User: How can a helical binder grip a site made largely of loops, where greasy side chains mix with acidic ones and exposed backbone? The target is a DUF1877 domain-containing protein from Streptomyces, and the binder is a 90-residue minibinder.

Target: MGMSVTKWRLTEDEFIRGIDFLESRFEEAQGEEDWGEETNFSNFCEIGELWDLVSVAISGVPIPAQGVGSLVVLGGDMLGEVGEPGELITVLTRQEVAEAAHFLRDLSIDSIVSTCEQLSTLPDFVISEVRQKLEDLQYFYALAAQEGHLMVTRVYGP

Starting binder: DLIDILEIIVEILEILLEKVKAKKKNSEEKAEIIRKILLMMYIAETIIELLEEQEDGNSDDDDKQIKILLKVLIIKLRKYIKRIIRFIRQ

Modelled complex:
């Protein structure tokens, strides 16, 4: 069991309502809509426990220090303080979402997966899951950018 | 000093890594624990590099990423250190 990553796209009006509202929405959505159902809820994208492998596939490292690639999986402004107990929550601005969406649009997912197959010892089902998450992210960020949304990322678990 | 603390964390993780590698049984659990230790070492070393280079003042992006890296490191240390020690003791 590892840490799990979930993305939520939202309007500025929703974000202005504050962190307590956002956390309440995450818990409510997770409890009611988390029946093993869809990862493509219009406002919700589950990256899951393979988030570090997804990041390595995109950027070559689990958590990029710099660049547009650092925005895609775990990036943006952290809500709260490092020393506070609790989970990691970050937010991307509308501009950062647009930059990440543009970066993802230009990725060749087929080339990334082919490279993983040639150079890694990962099982085929893991590589297939990474492909699915790349496609999900590409779609989700494109939708968020089209709607002018912010992106909130929650890291929770084990 | 944060860099000094992070260097101590890396040294401790190196010691744990060697103890895990010394376990005779090669298992999926052993491999998974090794990968988690290596990830935590990577995170700590990356924070050190960013802090040492921060003199030049590309501060907002670096500060944000440093906070994220630190938070992830703290969460991983809290969640996995007991599991690693238990694995070594088996």
């Amino acid at each position: 069991m590892g840490m799990s990553v979930t993305k939520w796209r939202l309007t500025e009006d929703e974000f202005i309502r504050g962190i307590d509202f956002l956390e309440s929405r995450f818990e409510e959505a997770q409890g009611e809509e988390d029946w093993g159902e869809e990862t493509n809820f219009s406002n919700f994208c589950e990256i899951g426990e393979l988030w570090d492998l997804v990041s390595v596939a995109i950027s070559g490292v689990p958590i990029p220090a710099q660049g547009v690639g650092s925005l895609v999986v775990l990036g943006g402004d952290m809500l709260g303080e490092v020393g506070e107990p609790g989970e990691l929550i970050t937010v991307l601005t509308r501009q950062e979402v647009a930059e990440a969406a543009h970066f993802l649009r230009d990725l060749s997912i087929d080339s990334i997966v082919s490279t993983c197959e040639q150079l890694s010892t990962l099982p085929d089902f893991v590589i297939s899951e990474v492909r699915q998450k790349l496609e999900d992210l590409q779609y989700f960020y494109a939708l968020a950018a089209q709607e002018g949304h912010l992106m909130v990322t929650r890291v929770y678990g084990p | 000093d944060l860099i000094d603390i992070l260097e101590i964390i890396v040294e401790i993780l190196e010691i744990l890594l060697e103890k895990v590698k010394a376990k005779k049984k090669n298992s999926e659990e052993k491999a998974e624990i090794i990968r988690k230790i290596l990830l935590m070492m990577y995170i700590a070393e990356t924070i050190i590099e960013l802090l040492e280079e921060q003199e030049d003042g590309n501060s907002d992006d670096d500060d944000k990423q440093i906070k994220i890296l630190l938070k992830v490191l703290i969460i991983k240390l809290r969640k996995y250190i007991k599991r690693i020690i238990r694995f070594i003791r088996q």

Expert: It has to cover nonpolar surface without stranding polar groups. All structures and binding outcomes here are computed, not measured. Each candidate edits the binder and is compared with the baseline, the best design so far.

User: On binder helix 3, L69 and V72 touch target I63, and K76 touches target M3. If the baseline acquires L69A, V72K and K76F, which way does binding move?

Expert: Sharply downward, the predictions say, with no reliable pose. Shrinking one partner of I63 and charging another may spoil a nonpolar patch, though no edit is isolated.

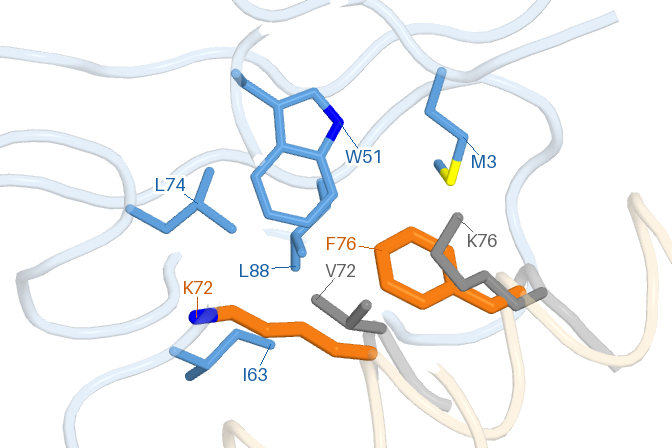
V72K and K76F near target M3, W51 and I63, with old side chains gray, new ones orange and target residues blue. Here and below, any dashes link polar atoms that lie close in one sampled model; the text counts only contacts that most of the models share.

User: Binder L39, on helix 2, touches target P62. On helix 3, Q65 hydrogen-bonds to target P64's backbone, while K71 lies against target M78, V82 and L88 and bonds to the E84 and G86 backbone. Is L39V with Q65Y and K71I an upgrade or a downgrade?

Expert: A large predicted downgrade, leaving the placement uncertain. Isoleucine cannot make lysine's side-chain hydrogen bonds, and tyrosine may crowd the loop, but the blame cannot be divided.

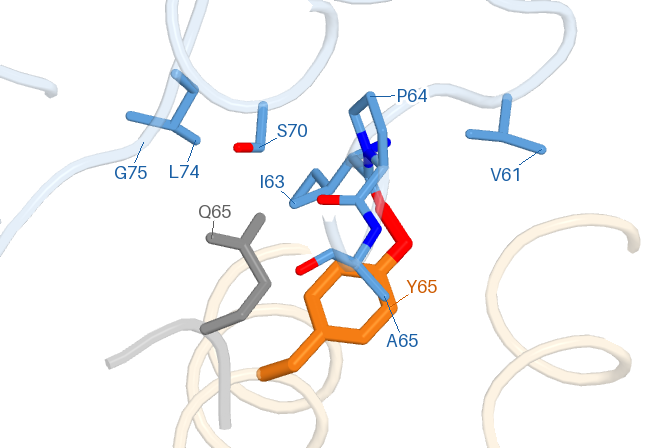
Q65Y near target I63, P64 and A65.

User: R35, on helix 2, has no steady partner. Does the R35Y variant hold on more tightly?

Expert: Seemingly not; its predicted grip stays similar. The tyrosine touches and hydrogen-bonds to target D52, perhaps only replacing bonds to water. The starting design remains the baseline.

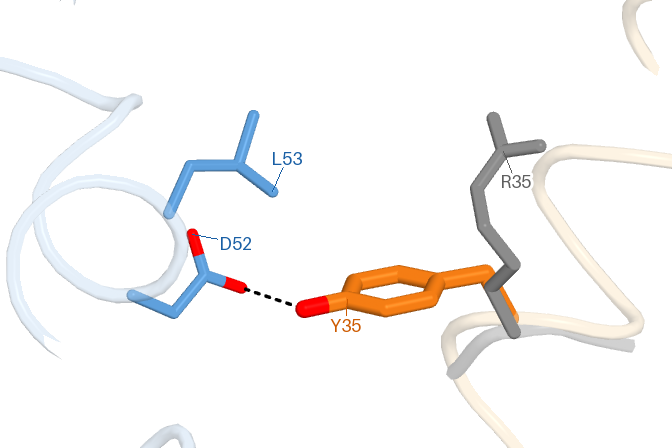
R35Y beside target D52 and L53.

User: D61, on helix 3, also lacks a steady partner. Suppose someone swaps in D61E. Is that an upgrade?

Expert: No, more of a wash in the predictions. Glutamate keeps the charge and still makes no lasting contact.

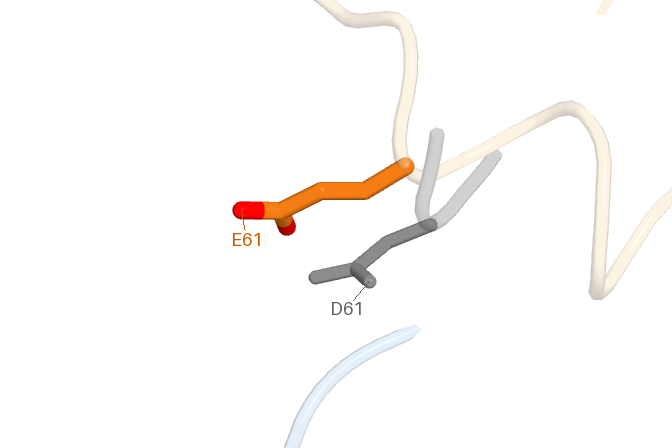
D61E, with no target residue close enough to draw.

User: K79, on helix 3, rests against target P158. Where does K79Q send binding?

Expert: Upward, by prediction, and this becomes the baseline. Glutamine still touches P158, while binder Y80 loses its hydrogen bond to target M1's backbone. A neutral side chain may be easier to tuck against proline, but the contacts do not explain the gain.

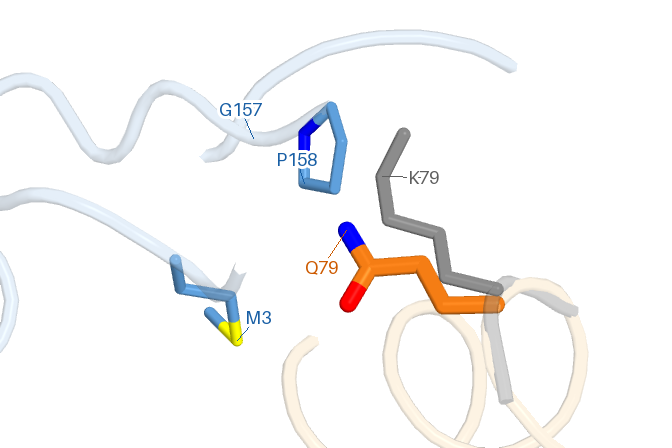
K79Q near target M3, G157 and P158.

User: Neither R78 nor R83, on helix 3, steadily touches the target. Is R78T with R83L an upgrade or a downgrade?

Expert: Neither; a predicted sideways move. Both replacements stay unengaged, and although binder Y80 regains its bond to target M1, the baseline stands.

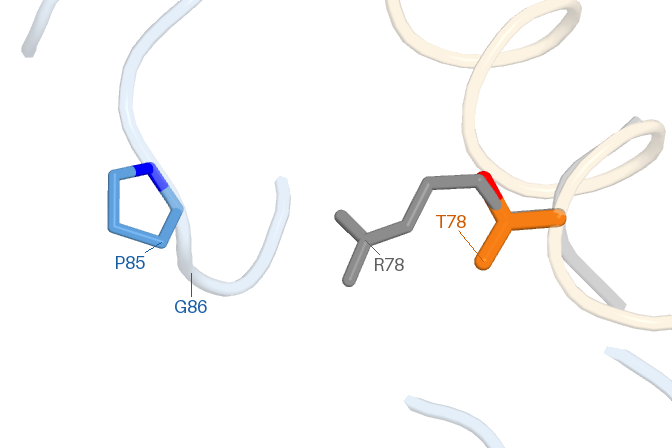
R78T near target P85 and G86.

User: Binder Q65 bonds to target P64's backbone and touches A65. Does Q65N hold on more tightly?

Expert: Seemingly not; its modelled grip loosens. Asparagine still touches target A65 but bonds to that residue's backbone instead. Being one carbon shorter, it probably cannot reach P64 comfortably.

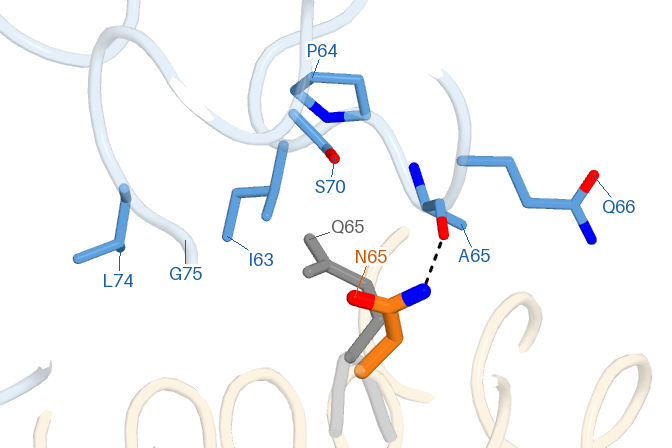
Q65N near target P64, A65 and Q66.

User: On helix 3, K67 touches target M78 and V82, L69 touches I63, and Q79 touches P158. Suppose K67L, L69R and Q79K go in. An upgrade?

Expert: No, a steep predicted downgrade with no trustworthy pose. Q79K undoes an earlier gain, yet the starting design docks with that lysine. Arginine's charge beside target I63 is a likelier culprit, though it is not isolated.

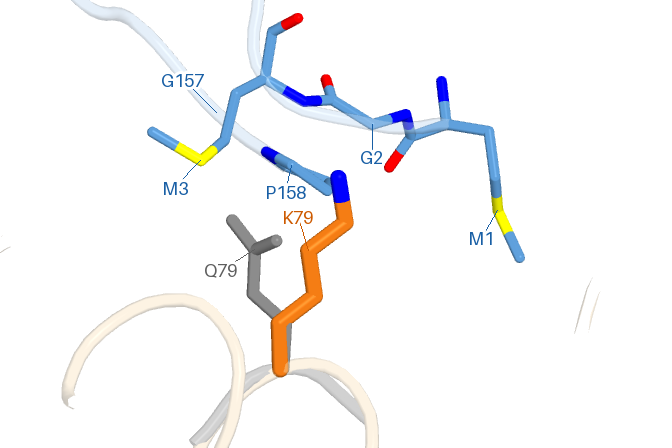
Q79K, laid onto the earlier design's pose, near target M3 and P158.

User: Binder R35 and D61 lack steady partners, and K76 touches target M3. Which way does binding move with R35Y, D61E and K76L together?

Expert: Upward, most likely, so all three enter the baseline. Y35 bonds to target D52, E61 stays free, and L76 touches target M3, while binder E53 loses a bond to target Q66. Leucine plausibly suits methionine better than lysine does, and the other two edits changed little individually, but K76L is never tried alone.

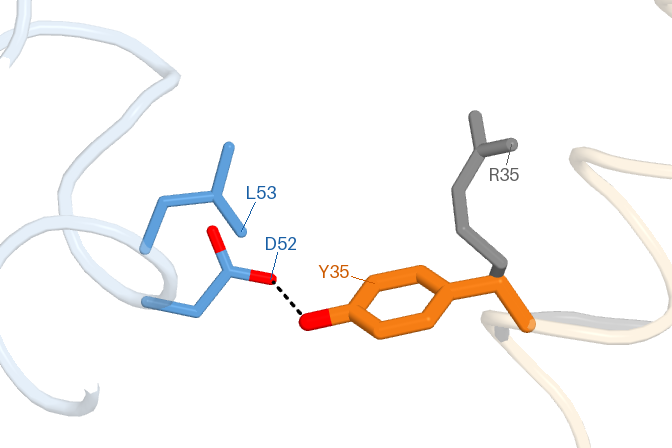
R35Y from this combination, beside target D52 and L53.

User: Binder R83 has no lasting contact. Is R83Q an upgrade or a downgrade?

Expert: Neither, according to the predictions. Glutamine finds no partner either, suggesting a tolerant position. Binder L39 picks up contact with target W51, without evident benefit.

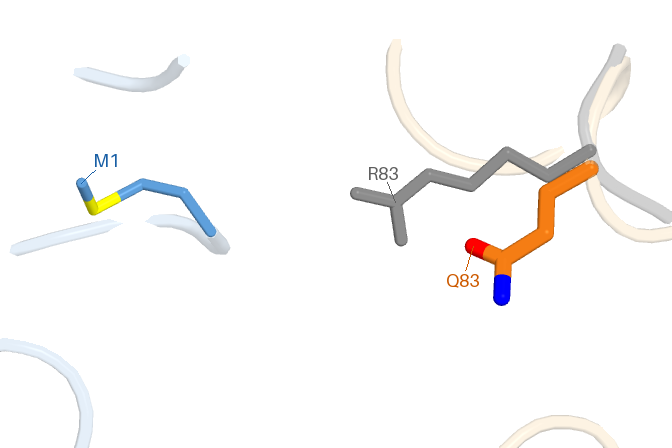
R83Q near target M1.

User: L70, on helix 3, leans on target V82. Does L70N hold on more tightly?

Expert: Seemingly not; the computed grip is similar. Asparagine still touches V82, so this contact apparently does not require a greasy side chain.

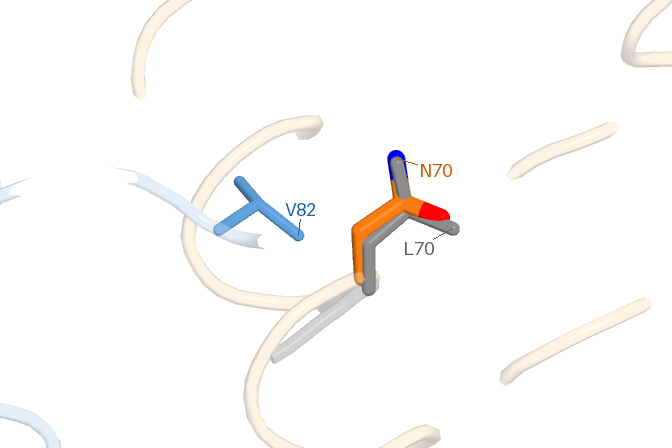
L70N beside target V82.

User: I43, on helix 2, touches target I63, Q65 bonds to P64's backbone, and K67 touches V82. Suppose someone swaps in I43V, Q65H and K67R. An upgrade?

Expert: No, a predicted downgrade. R67 gains a salt bridge to target E81 and bonds to the M78 and G80 backbone. However, V43 only grazes I63, binder I68 loses target L74, and H65 bonds to A65's backbone, as asparagine did. Those changes may outweigh the new bonds.

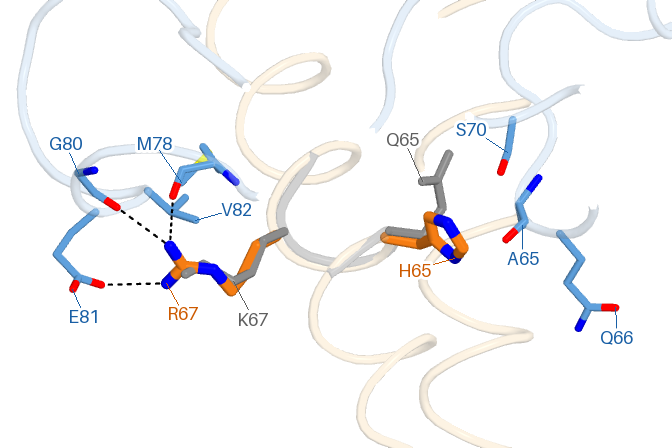
Q65H and K67R near target A65, M78, G80 and E81.

User: E53, on helix 2, has no steady partner in this baseline. Where does E53Q take binding?

Expert: Probably nowhere; the prediction stays flat. Glutamine merely brushes target Q66, so the charge here seems to matter little.

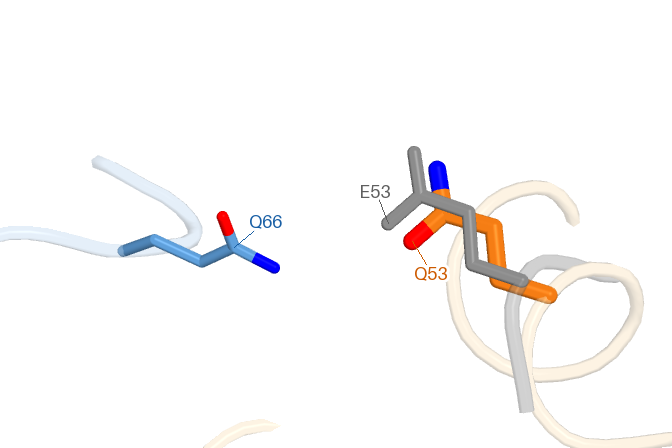
E53Q near target Q66.

User: L50, on helix 2, touches target A65, and L76 touches target M3. Is L50Q with L76F an upgrade or a downgrade?

Expert: A sideways move in the predictions, so neither is kept. Both contacts persist, Q50 bonds to target Q66, and F76 reaches target W51. Binder Q65 gains a bond to target L74's backbone, while V72 loses target M3. Gains and losses may cancel.

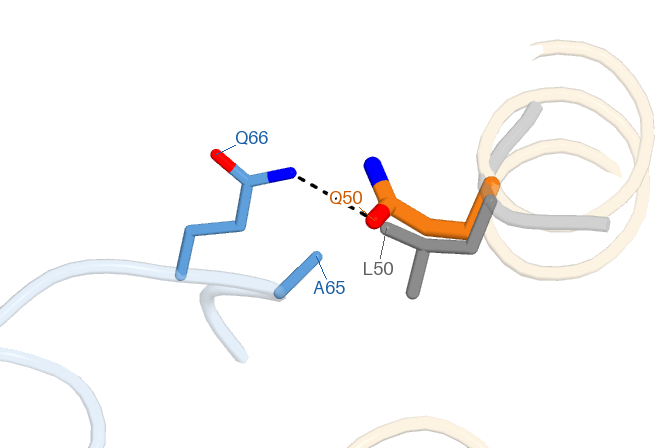
L50Q beside target A65 and Q66.

User: Binder L39 touches target P62, L70 touches V82, and V72 touches M3 and I63. Does a variant with L39A, L70F and V72D hold on more tightly?

Expert: Seemingly not; its predicted grip loosens drastically, with no dependable pose. Burying aspartate between nonpolar residues is probably costly. That echoes V72K, though both come with other edits.

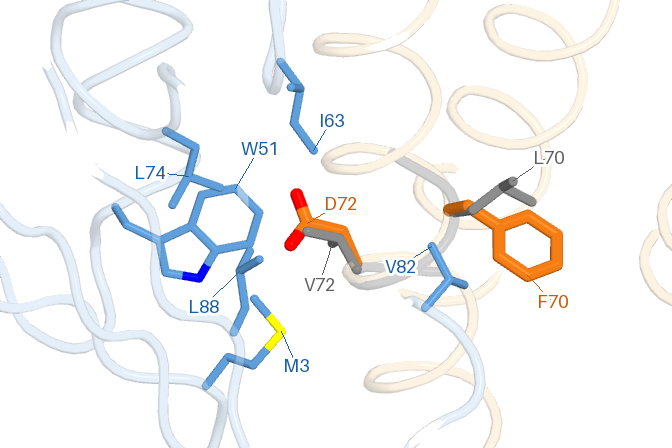
V72D and L70F, laid onto the earlier design's pose, near target M3, I63 and V82.

User: Binder L39 touches target P62, and D62, on helix 3, grazes target Q66. Suppose L39E and D62L go in. An upgrade?

Expert: Yes, a predicted upgrade, and both are kept. E39 touches target W51, D52 and P62, despite sharing D52's charge, while L62 still only grazes Q66. Binder K71 and Q79 gain bonds to the backbone of target V82 and M3, respectively; Y35 loses its bond to target D52, and I68 loses target L74. These mixed changes do not clearly explain the gain or credit either edit.

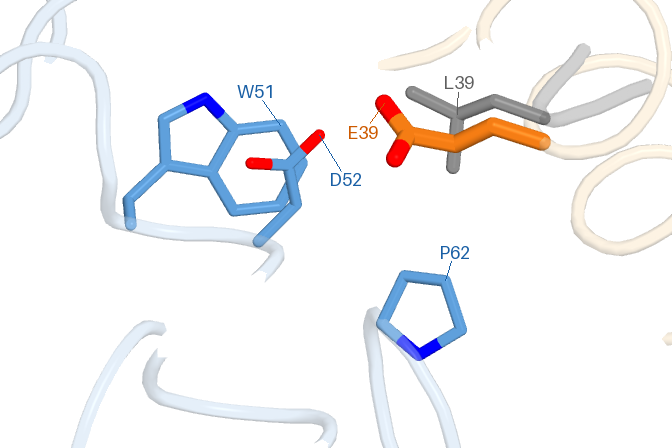
L39E near target W51, D52 and P62.

User: Which design is best overall?

Expert: That one, carrying R35Y, L39E, D61E, D62L, K76L and K79Q. It is predicted to bind far better than the start, with a confidently modelled interface.

Final binder: DLIDILEIIVEILEILLEKVKAKKKNSEEKAEIIYKILEMMYIAETIIELLEEQEDGNSDELDKQIKILLKVLIILLRQYIKRIIRFIRQ

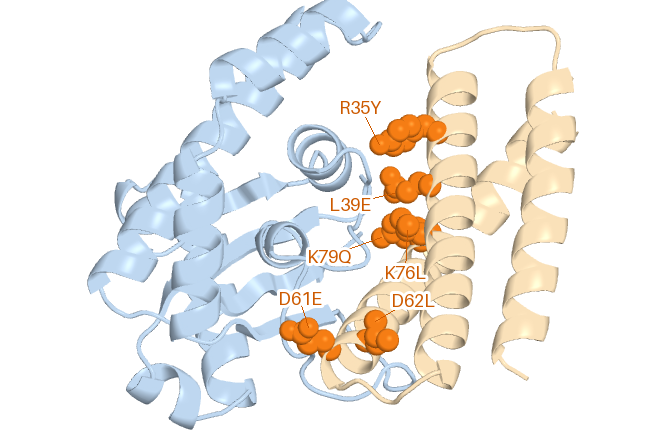
The final complex, with the target pale blue, the binder pale orange and side chains that differ from the start as orange spheres.

User: What does this target want from a binder?

Expert: The predictions favor a nonpolar center on helices 2 and 3: binder I43, L69 and V72 against target I63, and V72, I75 and L76 against target M3. Binder Y42 covers target V61 and P62, and I68 meets target G75 and T90.

Around it, they favor polar side chains long enough to reach the target's backbone: Q65 to P64, K71 to V82, E84 and G86, and Q79 to M3. Glutamine is preferred over asparagine at 65 and over lysine at 79, while K71's role is inferred mainly from its contacts. Binder positions 35, 53, 61, 70, 78 and 83 appear tolerant of the edits tried.

They argue against charge at 69 or 72 and against trimming the side chains around target I63, although that evidence comes from combined edits. An extra hydrogen bond or salt bridge at the edge does not by itself promise better predicted binding.